# Fitting a minibinder to a DUF4440 domain

This site on a DUF4440 domain-containing protein from Gammaproteobacteria poses a mixed chemical problem. Aromatic and aliphatic side chains that favor burial lie among charged groups that need water or a hydrogen-bond partner. A binder has to cover the first kind without stranding the second.

Target sequence: MDILIEQEVALHQPDVRHNKQEVARLVHPSFREVGKSGRSFDFDTIMEMMAEEKTSLGHIHSQDFEIIPLEPSTHLLLYRTAWIDKLGTKAHFTKRSSIWSFNGENWQLKYHQGTPCEEFELVT

Starting binder, 87 residues: NEDEFESPDEREIKRLLRKLKDILEEIMRVLYKILDKVKANPGFSPGSPPGQLAQAIKKIIRALRKIVIAIENFLGDGPALSNSNSQ

A model of the two together, with the target as the first chain:
Amino acid sequence: MDILIEQEVALHQPDVRHNKQEVARLVHPSFREVGKSGRSFDFDTIMEMMAEEKTSLGHIHSQDFEIIPLEPSTHLLLYRTAWIDKLGTKAHFTKRSSIWSFNGENWQLKYHQGTPCEEFELVT
Amino acid sequence: NEDEFESPDEREIKRLLRKLKDILEEIMRVLYKILDKVKANPGFSPGSPPGQLAQAIKKIIRALRKIVIAIENFLGDGPALSNSNSQ
């Protein structure tokens, strides 16, 4: 299921995040996310937030992907991330869970949650 | 979530910290632009005056990054799908 990993990583990219049509293709309209603070986000909120994002001062590094089929049309994607600034400072080590659902034509992200975790070694 | 039970003072502190974070990030954007120009200077080398300026600018960026990370940790902001590449 490399397509789910590719789509997850695409949603980390600024050019995708600023493209409302691409986000609407990749994200299910019933999408929910719970943030680090416990705040909940829905589809409309993430669309607005991504469209208004300022120029990135770093990037998301992701690794250790694991796909767990829950049902034929519903998969859990687990992985870990760190944010890396342009000078190489690492921050926000996070374990992430995403639920992807097949809609008959393509896979859409239906749920996301990240939990802060201890620093881990980055694989390049 | 406990956010709904914040005191007015806690809410004001968080508002001020979000404003401070935005200001610090804008300063860092300017510092990165200056750094790029300094590195492109014809006289650039690590020990040259442009090279010494580049090192000083990098130190400032790193110090500001520590403050921004501390603010983000306090606010519970940080890389999440909804905010993860906002920087």

All structures and outcomes here come from computer prediction, and none is measured.

Binder helix 1 lies against the target's Leu57 loop, helix 2 crosses target Leu87, Trp83 and His92, and a tail reaches target Arg17, Glu33 and Arg96. Every mutation is in the binder and is made on the running best, initially the starting design.

## Tyr32Asp, Ala80Ser, Gln87Met

Helix 1's Tyr32 rests on target Leu57, Lys86 and Leu87. In the tail, Ala80 grazes target Glu33 and Arg96, while Gln87 bonds to target Leu57 and touches Trp83. What does replacing them do?

The mutant is level by the score and is not kept. Asp32 and Ser80 only brush the target, and Met87 has no lasting contact. New backbone hydrogen bonds from binder Asp77 and Ser84 may compensate.

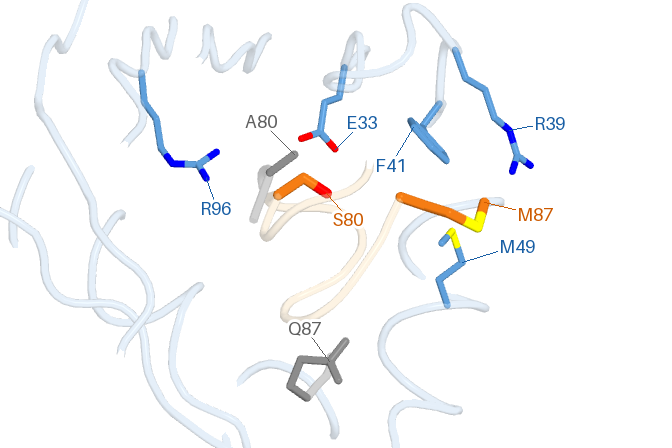
Gln87Met and Ala80Ser near target Glu33, Phe41 and Arg96, with the old binder overlaid on the new pose, old side chains gray, new ones orange and target residues blue. The close-ups each come from a single predicted structure, whose polar contacts are dashed; a bond that most other predictions lack is treated as absent in the text.

## Arg29Leu, Asn73Ser, Gly78Gln

Helix 1's Arg29 bonds to the backbone of target Thr55, close to the like-charged Lys54. Helix 2's Asn73 bonds to target Lys36, and the tail's Gly78 skims target His92. How does this mutant fare?

It underperforms badly in silico. Leu29 touches target Thr55 and Leu57, but both hydrogen bonds disappear and Gln78 adds little. The loss of polar contacts may contribute.

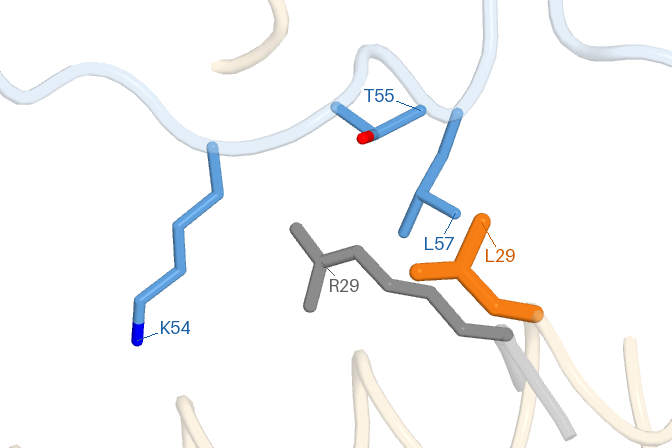
Arg29Leu beside target Lys54, Thr55 and Leu57.

## Glu25Gln, Tyr32Glu, Leu35Met, Glu72Arg

On helix 1, Glu25 and Tyr32 meet target Leu57, and Leu35 grazes target Leu87. Helix 2's Glu72 bonds to target His92. What follows when both helices change?

The mutant is far inferior by the score. It cannot be placed reliably on the target, so contacts offer no explanation.

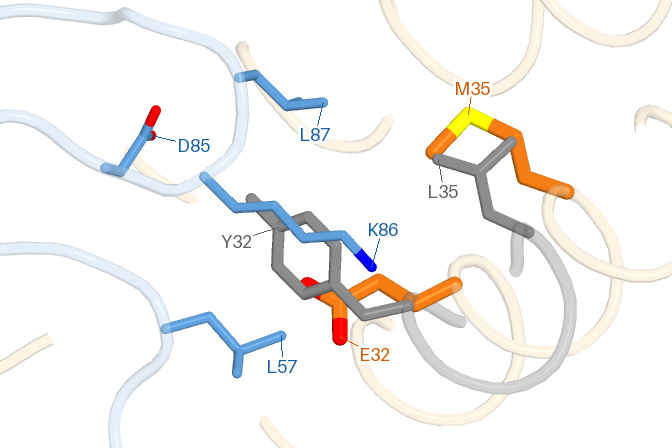
Tyr32Glu and Leu35Met near target Leu57, Lys86 and Leu87.

## Tyr32Thr, Arg65Ser, Ser84Leu

Tyr32 covers target Leu57 and Leu87. Helix 2's Arg65 forms a salt bridge with target Asp85 and lies against Trp83, which the tail's Ser84 brushes. Does moving bulk from helices to tail help?

In silico, the mutant underperforms. Thr32 and Ser65 retain only faint contacts, while Leu84 reaches target His12, Arg17 and Ile60, perhaps a poorly suited, partly polar setting.

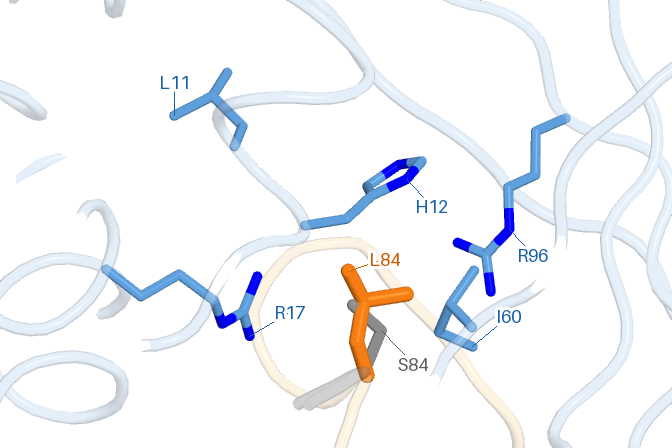
Ser84Leu among target His12, Arg17 and Ile60.

## Lys58Arg, Arg62Met, Asn83Glu

Helix 2's Lys58 and Arg62 flank target Leu87, and the tail's Asn83 lightly touches target Arg17 and Phe41. What comes of rearranging the charges?

The result is inferior by the score. Arg58 holds its contact, Met62 loosens, and Glu83 bonds to target Lys36 and Ser37. Thinner cover over target Leu87 may outweigh those bonds.

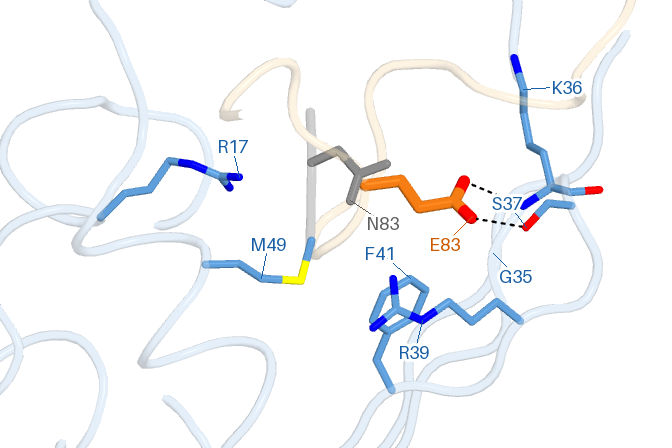
Asn83Glu near target Lys36, Ser37 and Phe41.

## Arg29Ala, Ala80Met, Ser82Gly

Arg29 sits by target Lys54 and Thr55, Ala80 grazes target Glu33 and Arg96, and Ser82 bonds to that glutamate. How do two smaller residues and one larger one perform?

This mutant outperforms the start in silico and becomes the running best. The pose shifts: Met80 bonds through its backbone to target Glu33 and Arg96 and lies along Gly35, Lys36 and Gly114. Ala29 removes a positive charge near target Lys54, which now pairs with binder Asp22. Gly82 may let the tail settle differently, though no mutation is tested alone.

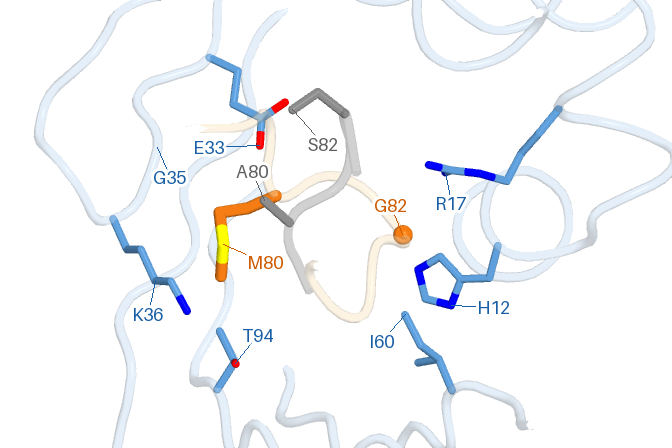
Ala80Met and Ser82Gly with target Arg17, Glu33, Gly35 and Lys36.

## Ala29Met, Pro79Phe, Leu81Val, Asn83Asp

Ala29 skims target Leu57. In the tail, Pro79 meets target Phe41, Ile46 and Met49, Leu81 meets target Met50, Leu109 and His112, and Asn83's backbone bonds to target Arg96. How does reshaping them turn out?

By the score, it is inferior to the running best. Met29 gains contact with target Leu57, but Phe79 moves to target Lys36, Val81 misses target Met50, and Asp83 loses the bond. The tail probably fits less snugly.

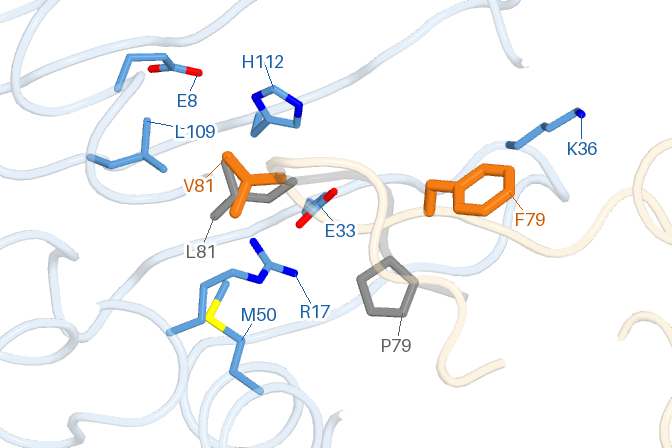
Leu81Val and Pro79Phe with target Lys36, Met50, Leu109 and His112.

## Tyr32Leu, Lys58Gln, Gly78Arg, Gly82Ile

Tyr32 and Lys58 both touch target Leu87. Gly78 passes near target Phe41, and Gly82 near target Leu11 and Arg17. What happens when these glycines acquire side chains?

The mutant underperforms severely in silico, with no trustworthy placement. Crowding of the tail is possible, but unverified.

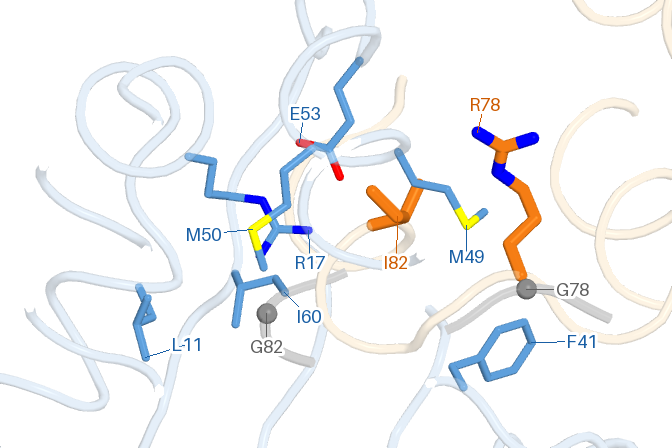
Gly82Ile and Gly78Arg, overlaid on the earlier pose, near target Leu11, Arg17 and Phe41.

## Glu25Tyr, Pro79Ser, Ser84Leu

Glu25 now just brushes target Leu57, Pro79 occupies the patch around target Phe41, and Ser84 lies against target Trp83 and His92. Where does this combination land?

It is greatly inferior by the score. Tyr25 bonds to the backbone of target Thr55 and Leu57, Ser79 bonds to target Glu33, and Leu84 turns toward target His12 and Ile60. Helix 2 loses contacts with target Trp83, Asp85 and Ala91, suggesting that local gains unsettle the wider fit.

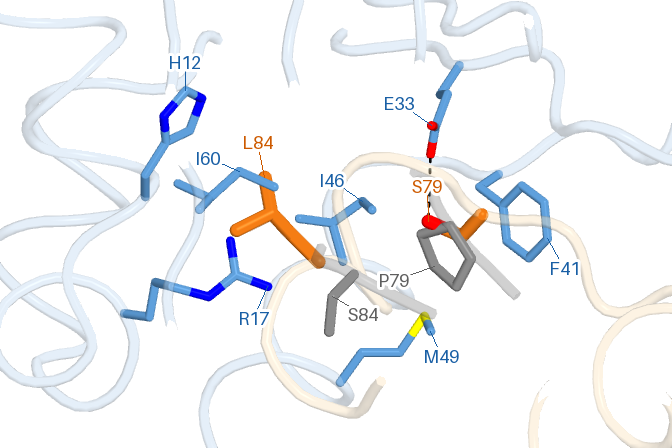
Pro79Ser and Ser84Leu with target His12, Glu33, Phe41 and Ile60.

## Glu2Gln, Ala29Tyr, Arg65Phe, Ser84Phe

Glu2, near the N-terminus, has no stable partner, and Ala29 grazes target Leu57. Arg65 and Ser84 share target Trp83. What do three aromatic rings bring?

The mutant underperforms by a wide margin in silico. All three rings find contacts, but Phe65 cannot pair with target Asp85, and Phe84 lies among target His12, Arg17 and Arg96. Covering polar groups without bonding to them may be costly.

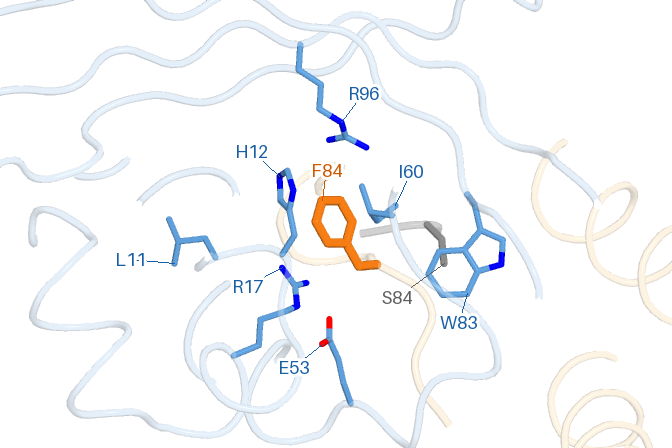
Ser84Phe among target His12, Arg17, Ile60 and Arg96.

## Phe5Asp, Met28Ile, Met80Gln, Ser84Gln

Phe5 has no regular target contact, and helix 1's Met28 skims target Leu57. Met80 bonds to target Glu33 and Arg96, and Ser84 to target His92. How does a more polar tail do?

The score shows a near tie, and the running best stays. In a shifted pose, Ile28 meets target Leu57, Gln80 meets target Phe41, and Gln84 bonds to target Glu53. These contacts may offset those lost.

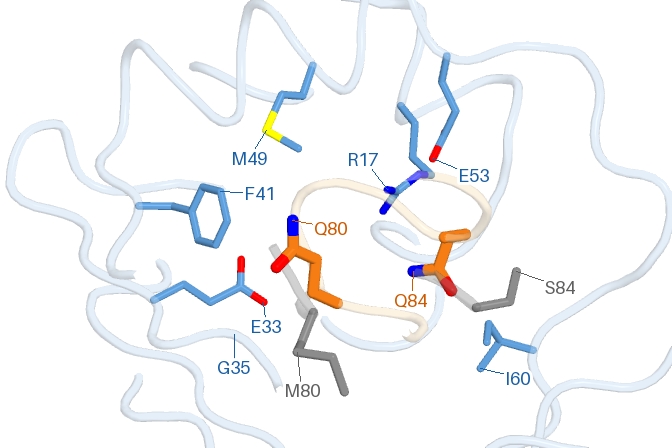
Met80Gln and Ser84Gln with target Arg17, Phe41 and Glu53.

## Asp22Arg, Glu25Gly, Pro79Val

Helix 1's Asp22 pairs with target Lys54, Glu25 grazes target Leu57, and Pro79 touches target Phe41, Ile46 and Met49. What is the effect of replacing them?

This mutant is inferior by the score. Arg22 loses the salt bridge, Val79 leaves the hydrophobic patch, and Met80 loses its bond to target Glu33. Proline's rigid ring may help position the tail.

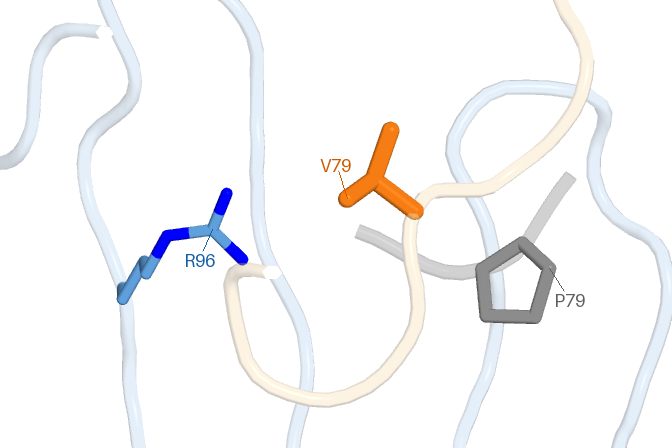
Pro79Val near target Arg96, with the old binder overlaid on the new pose.

## Glu2Lys, Arg65His, Leu81Ile, Gly82Gln

Glu2 is free and Arg65 pairs with target Asp85. Leu81's backbone bonds to target Arg17 and Glu33, while Gly82 brushes target Leu11. How do these substitutions compare?

In silico they underperform heavily. His65 still bonds to target Asp85 and Gln82 bonds to target Arg17, but Ile81 loses both backbone bonds despite keeping its hydrophobic neighbors. Branching near the backbone cannot alone explain that, since valine keeps both; the added bulk at 82 may contribute.

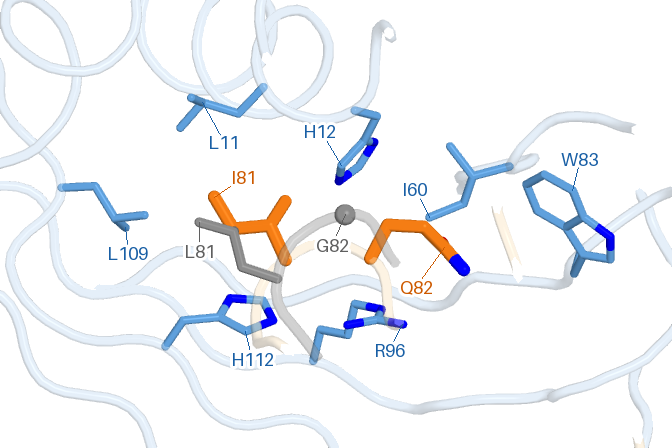
Leu81Ile and Gly82Gln with target Leu11, Leu109 and His112.

## Tyr32Trp, Ile61Lys, Gly76Trp, Ser84Phe

Tyr32 and helix 2's Ile61 rest on target Leu87. The tail's Gly76 skims target Lys36, and Ser84 bonds to target His92. What do larger residues do here?

They leave the mutant far inferior by the score. Trp76 and Phe84 meet target Lys36, but Trp32, Lys61 and binder Lys58 all lose their hold. A charge at 61 probably suits target Leu87 poorly.

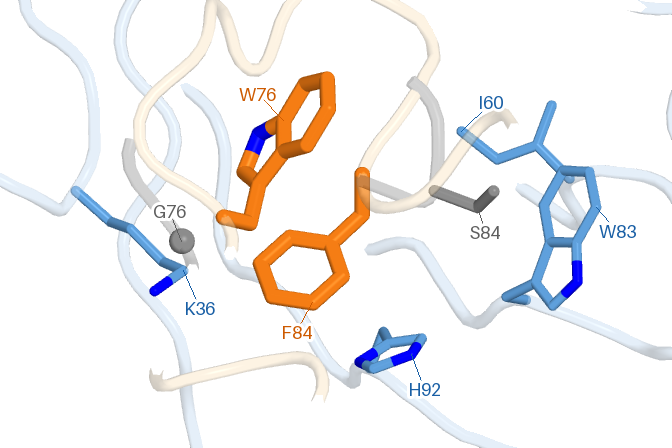
Ser84Phe and Gly76Trp with target Lys36, Trp83 and His92.

## Glu2Asp, Glu25Ile, Tyr32Lys, Ile61Thr

Glu2 is unpartnered, Glu25 grazes target Leu57, and Tyr32 and Ile61 share target Leu87. What if that pair becomes more polar?

The mutant underperforms drastically in silico and has no dependable pose. Lost hydrophobic cover is a plausible cause, with no contacts to confirm it.

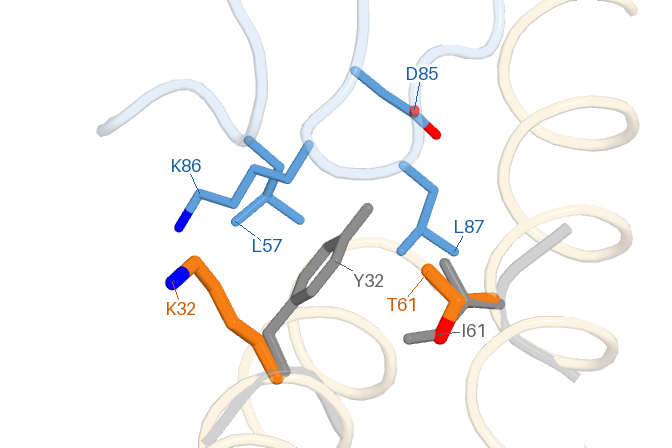
Tyr32Lys and Ile61Thr, overlaid on the earlier pose, near target Leu57 and Leu87.

## Asp3Asn, Ala29Arg, Arg65Thr, Ser84Asn

Near the N-terminus, Asp3 brushes target Arg39, while Ala29 skims target Leu57. Arg65 pairs with target Asp85 and, like Ser84, touches Trp83. How does this polar set fare?

It is superior by the score and becomes the running best. Asn3 and Arg29 bond to the backbones of target Ser37 and Thr55, respectively. Thr65 and Asn84 stay against target Trp83, joined by binder Ile69, and binder Asp77 bonds to target Ser37. Together these gains seem to outweigh the lost salt bridge.

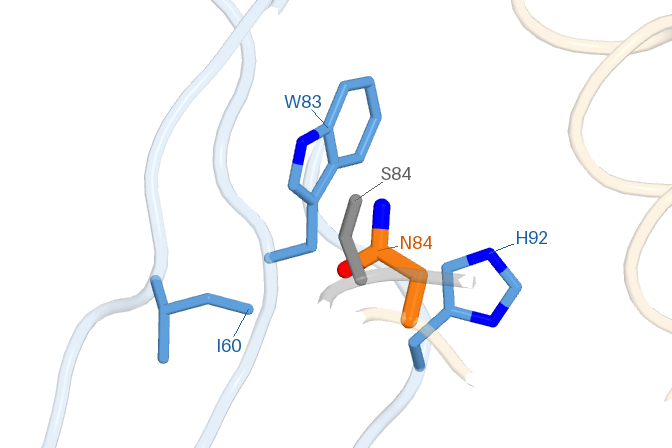
Ser84Asn with target Ile60, Trp83 and His92.

## Arg29Gln, Tyr32Gln, Asp77Met, Leu81Gly

Arg29 bonds to target Thr55, and Tyr32 spans target Leu57, Lys86 and Leu87. Asp77 engages target Ser37 and Arg39, and Leu81 nestles against target Met50, Leu109 and His112. What follows their replacement?

The mutant is markedly inferior by the score. Gln29 keeps its bond, but the pose shifts, Gln32 retains only target Lys86, and Met77 and Gly81 make just glancing contacts. The tail has probably lost its anchors.

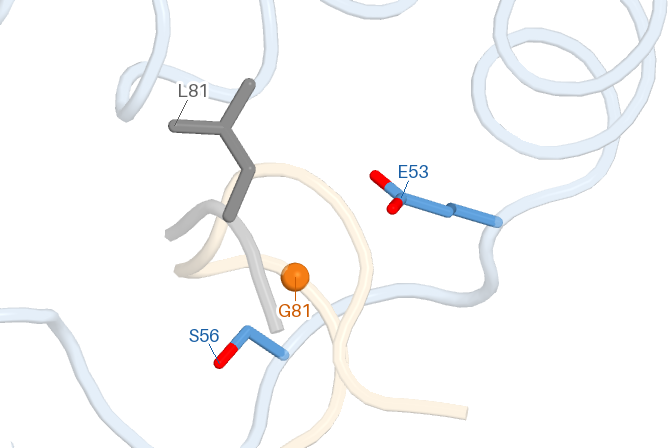
Leu81Gly near target Glu53 and Ser56, with the old binder overlaid on the new pose.

## Asp22Trp, Asn73Tyr, Asn84Leu

Asp22 pairs with target Lys54, Asn73 grazes target Lys36 and His92, and Asn84 lies against target Trp83 and His92. How do more hydrophobic residues perform?

They underperform in silico. Trp22 merely leans on the lysine, though Tyr73 bonds to target His92. Leu84 again moves to target His12 and Ile60, possibly pulling the tail with it, as binder Asp77 loses both partners.

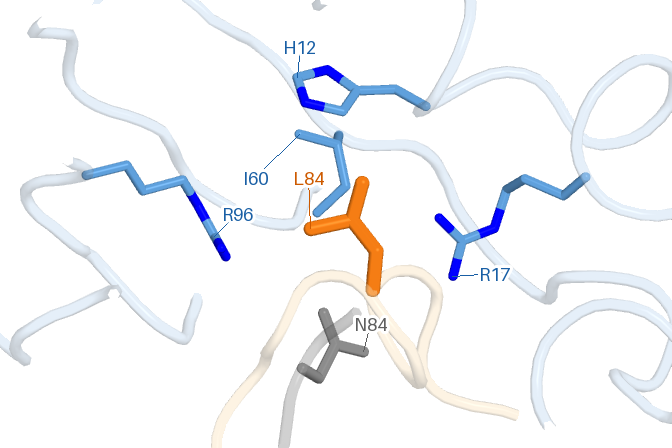
Asn84Leu near target His12 and Ile60, with the old binder overlaid on the new pose.

## Leu16Ile, Lys39Glu, Gly76Ser, Asn84Gly

Helix 1's Leu16 and Lys39 have no lasting target contacts. Gly76 skims target Lys36 and Ser37, and Asn84 touches target Trp83 and His92. What changes?

By the score, very little, and the mutant is not kept. Gly84 loosens and binder Asp77 loses its partners, but Ser76 gains a backbone bond to target Ser37, which may balance them.

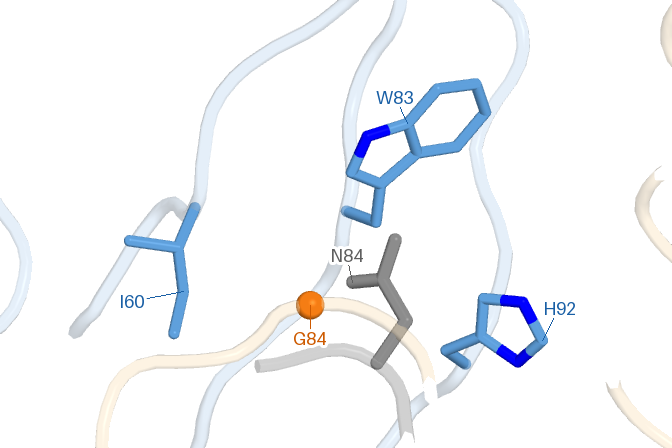
Asn84Gly with target Ile60, Trp83 and His92.

## What this target wants from a binder

The overall best is the starting binder with Asp3Asn, Arg65Thr, Ala80Met, Ser82Gly and Ser84Asn, its Arg29 having been removed and restored. It far outperforms the start in silico, with a confidently predicted interface.

Final binder: NENEFESPDEREIKRLLRKLKDILEEIMRVLYKILDKVKANPGFSPGSPPGQLAQAIKKIIRALTKIVIAIENFLGDGPMLGNNNSQ

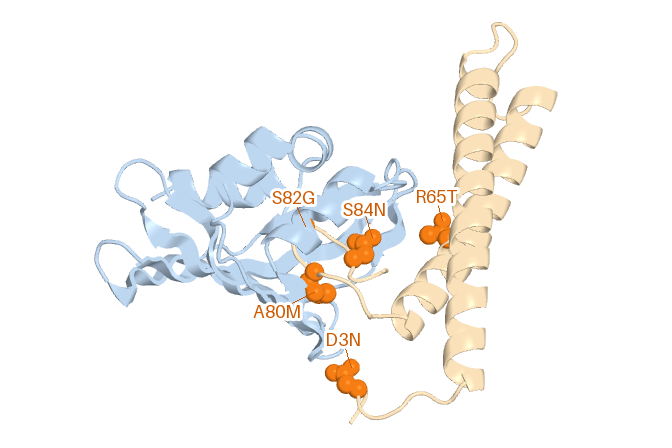
The final complex, with the target pale blue, the binder pale orange and side chains that differ from the start as orange spheres.

Because mutations come in groups, individual preferences are inferences. The predictions favor a tail with rigid Pro79 against target Phe41 and Met49, Leu81 against target Met50, Leu109 and His112, and glycine at 82. Backbone bonds from binder positions 80, 81 and 83 satisfy target Arg17, Glu33 and Arg96. Methionine fits at 80, though a mutant with glutamine ties.

On the helices, they favor hydrophobic cover of target Leu57 and Leu87 by binder Met28, Tyr32 and Ile61, although one mutant tolerates aspartate at 32. Binder Thr65 and Ile69 meet target Trp83, with no salt bridge to Asp85 needed. Acidic binder residues at 22, 72 and 77 complement target Lys54, His92 and Arg39, respectively.

The predictions favor a polar residue or glycine at 84, and disfavor leucine or phenylalanine there. They also weigh against bulk at 82, polar residues at 61, and replacing Pro79 or Leu81.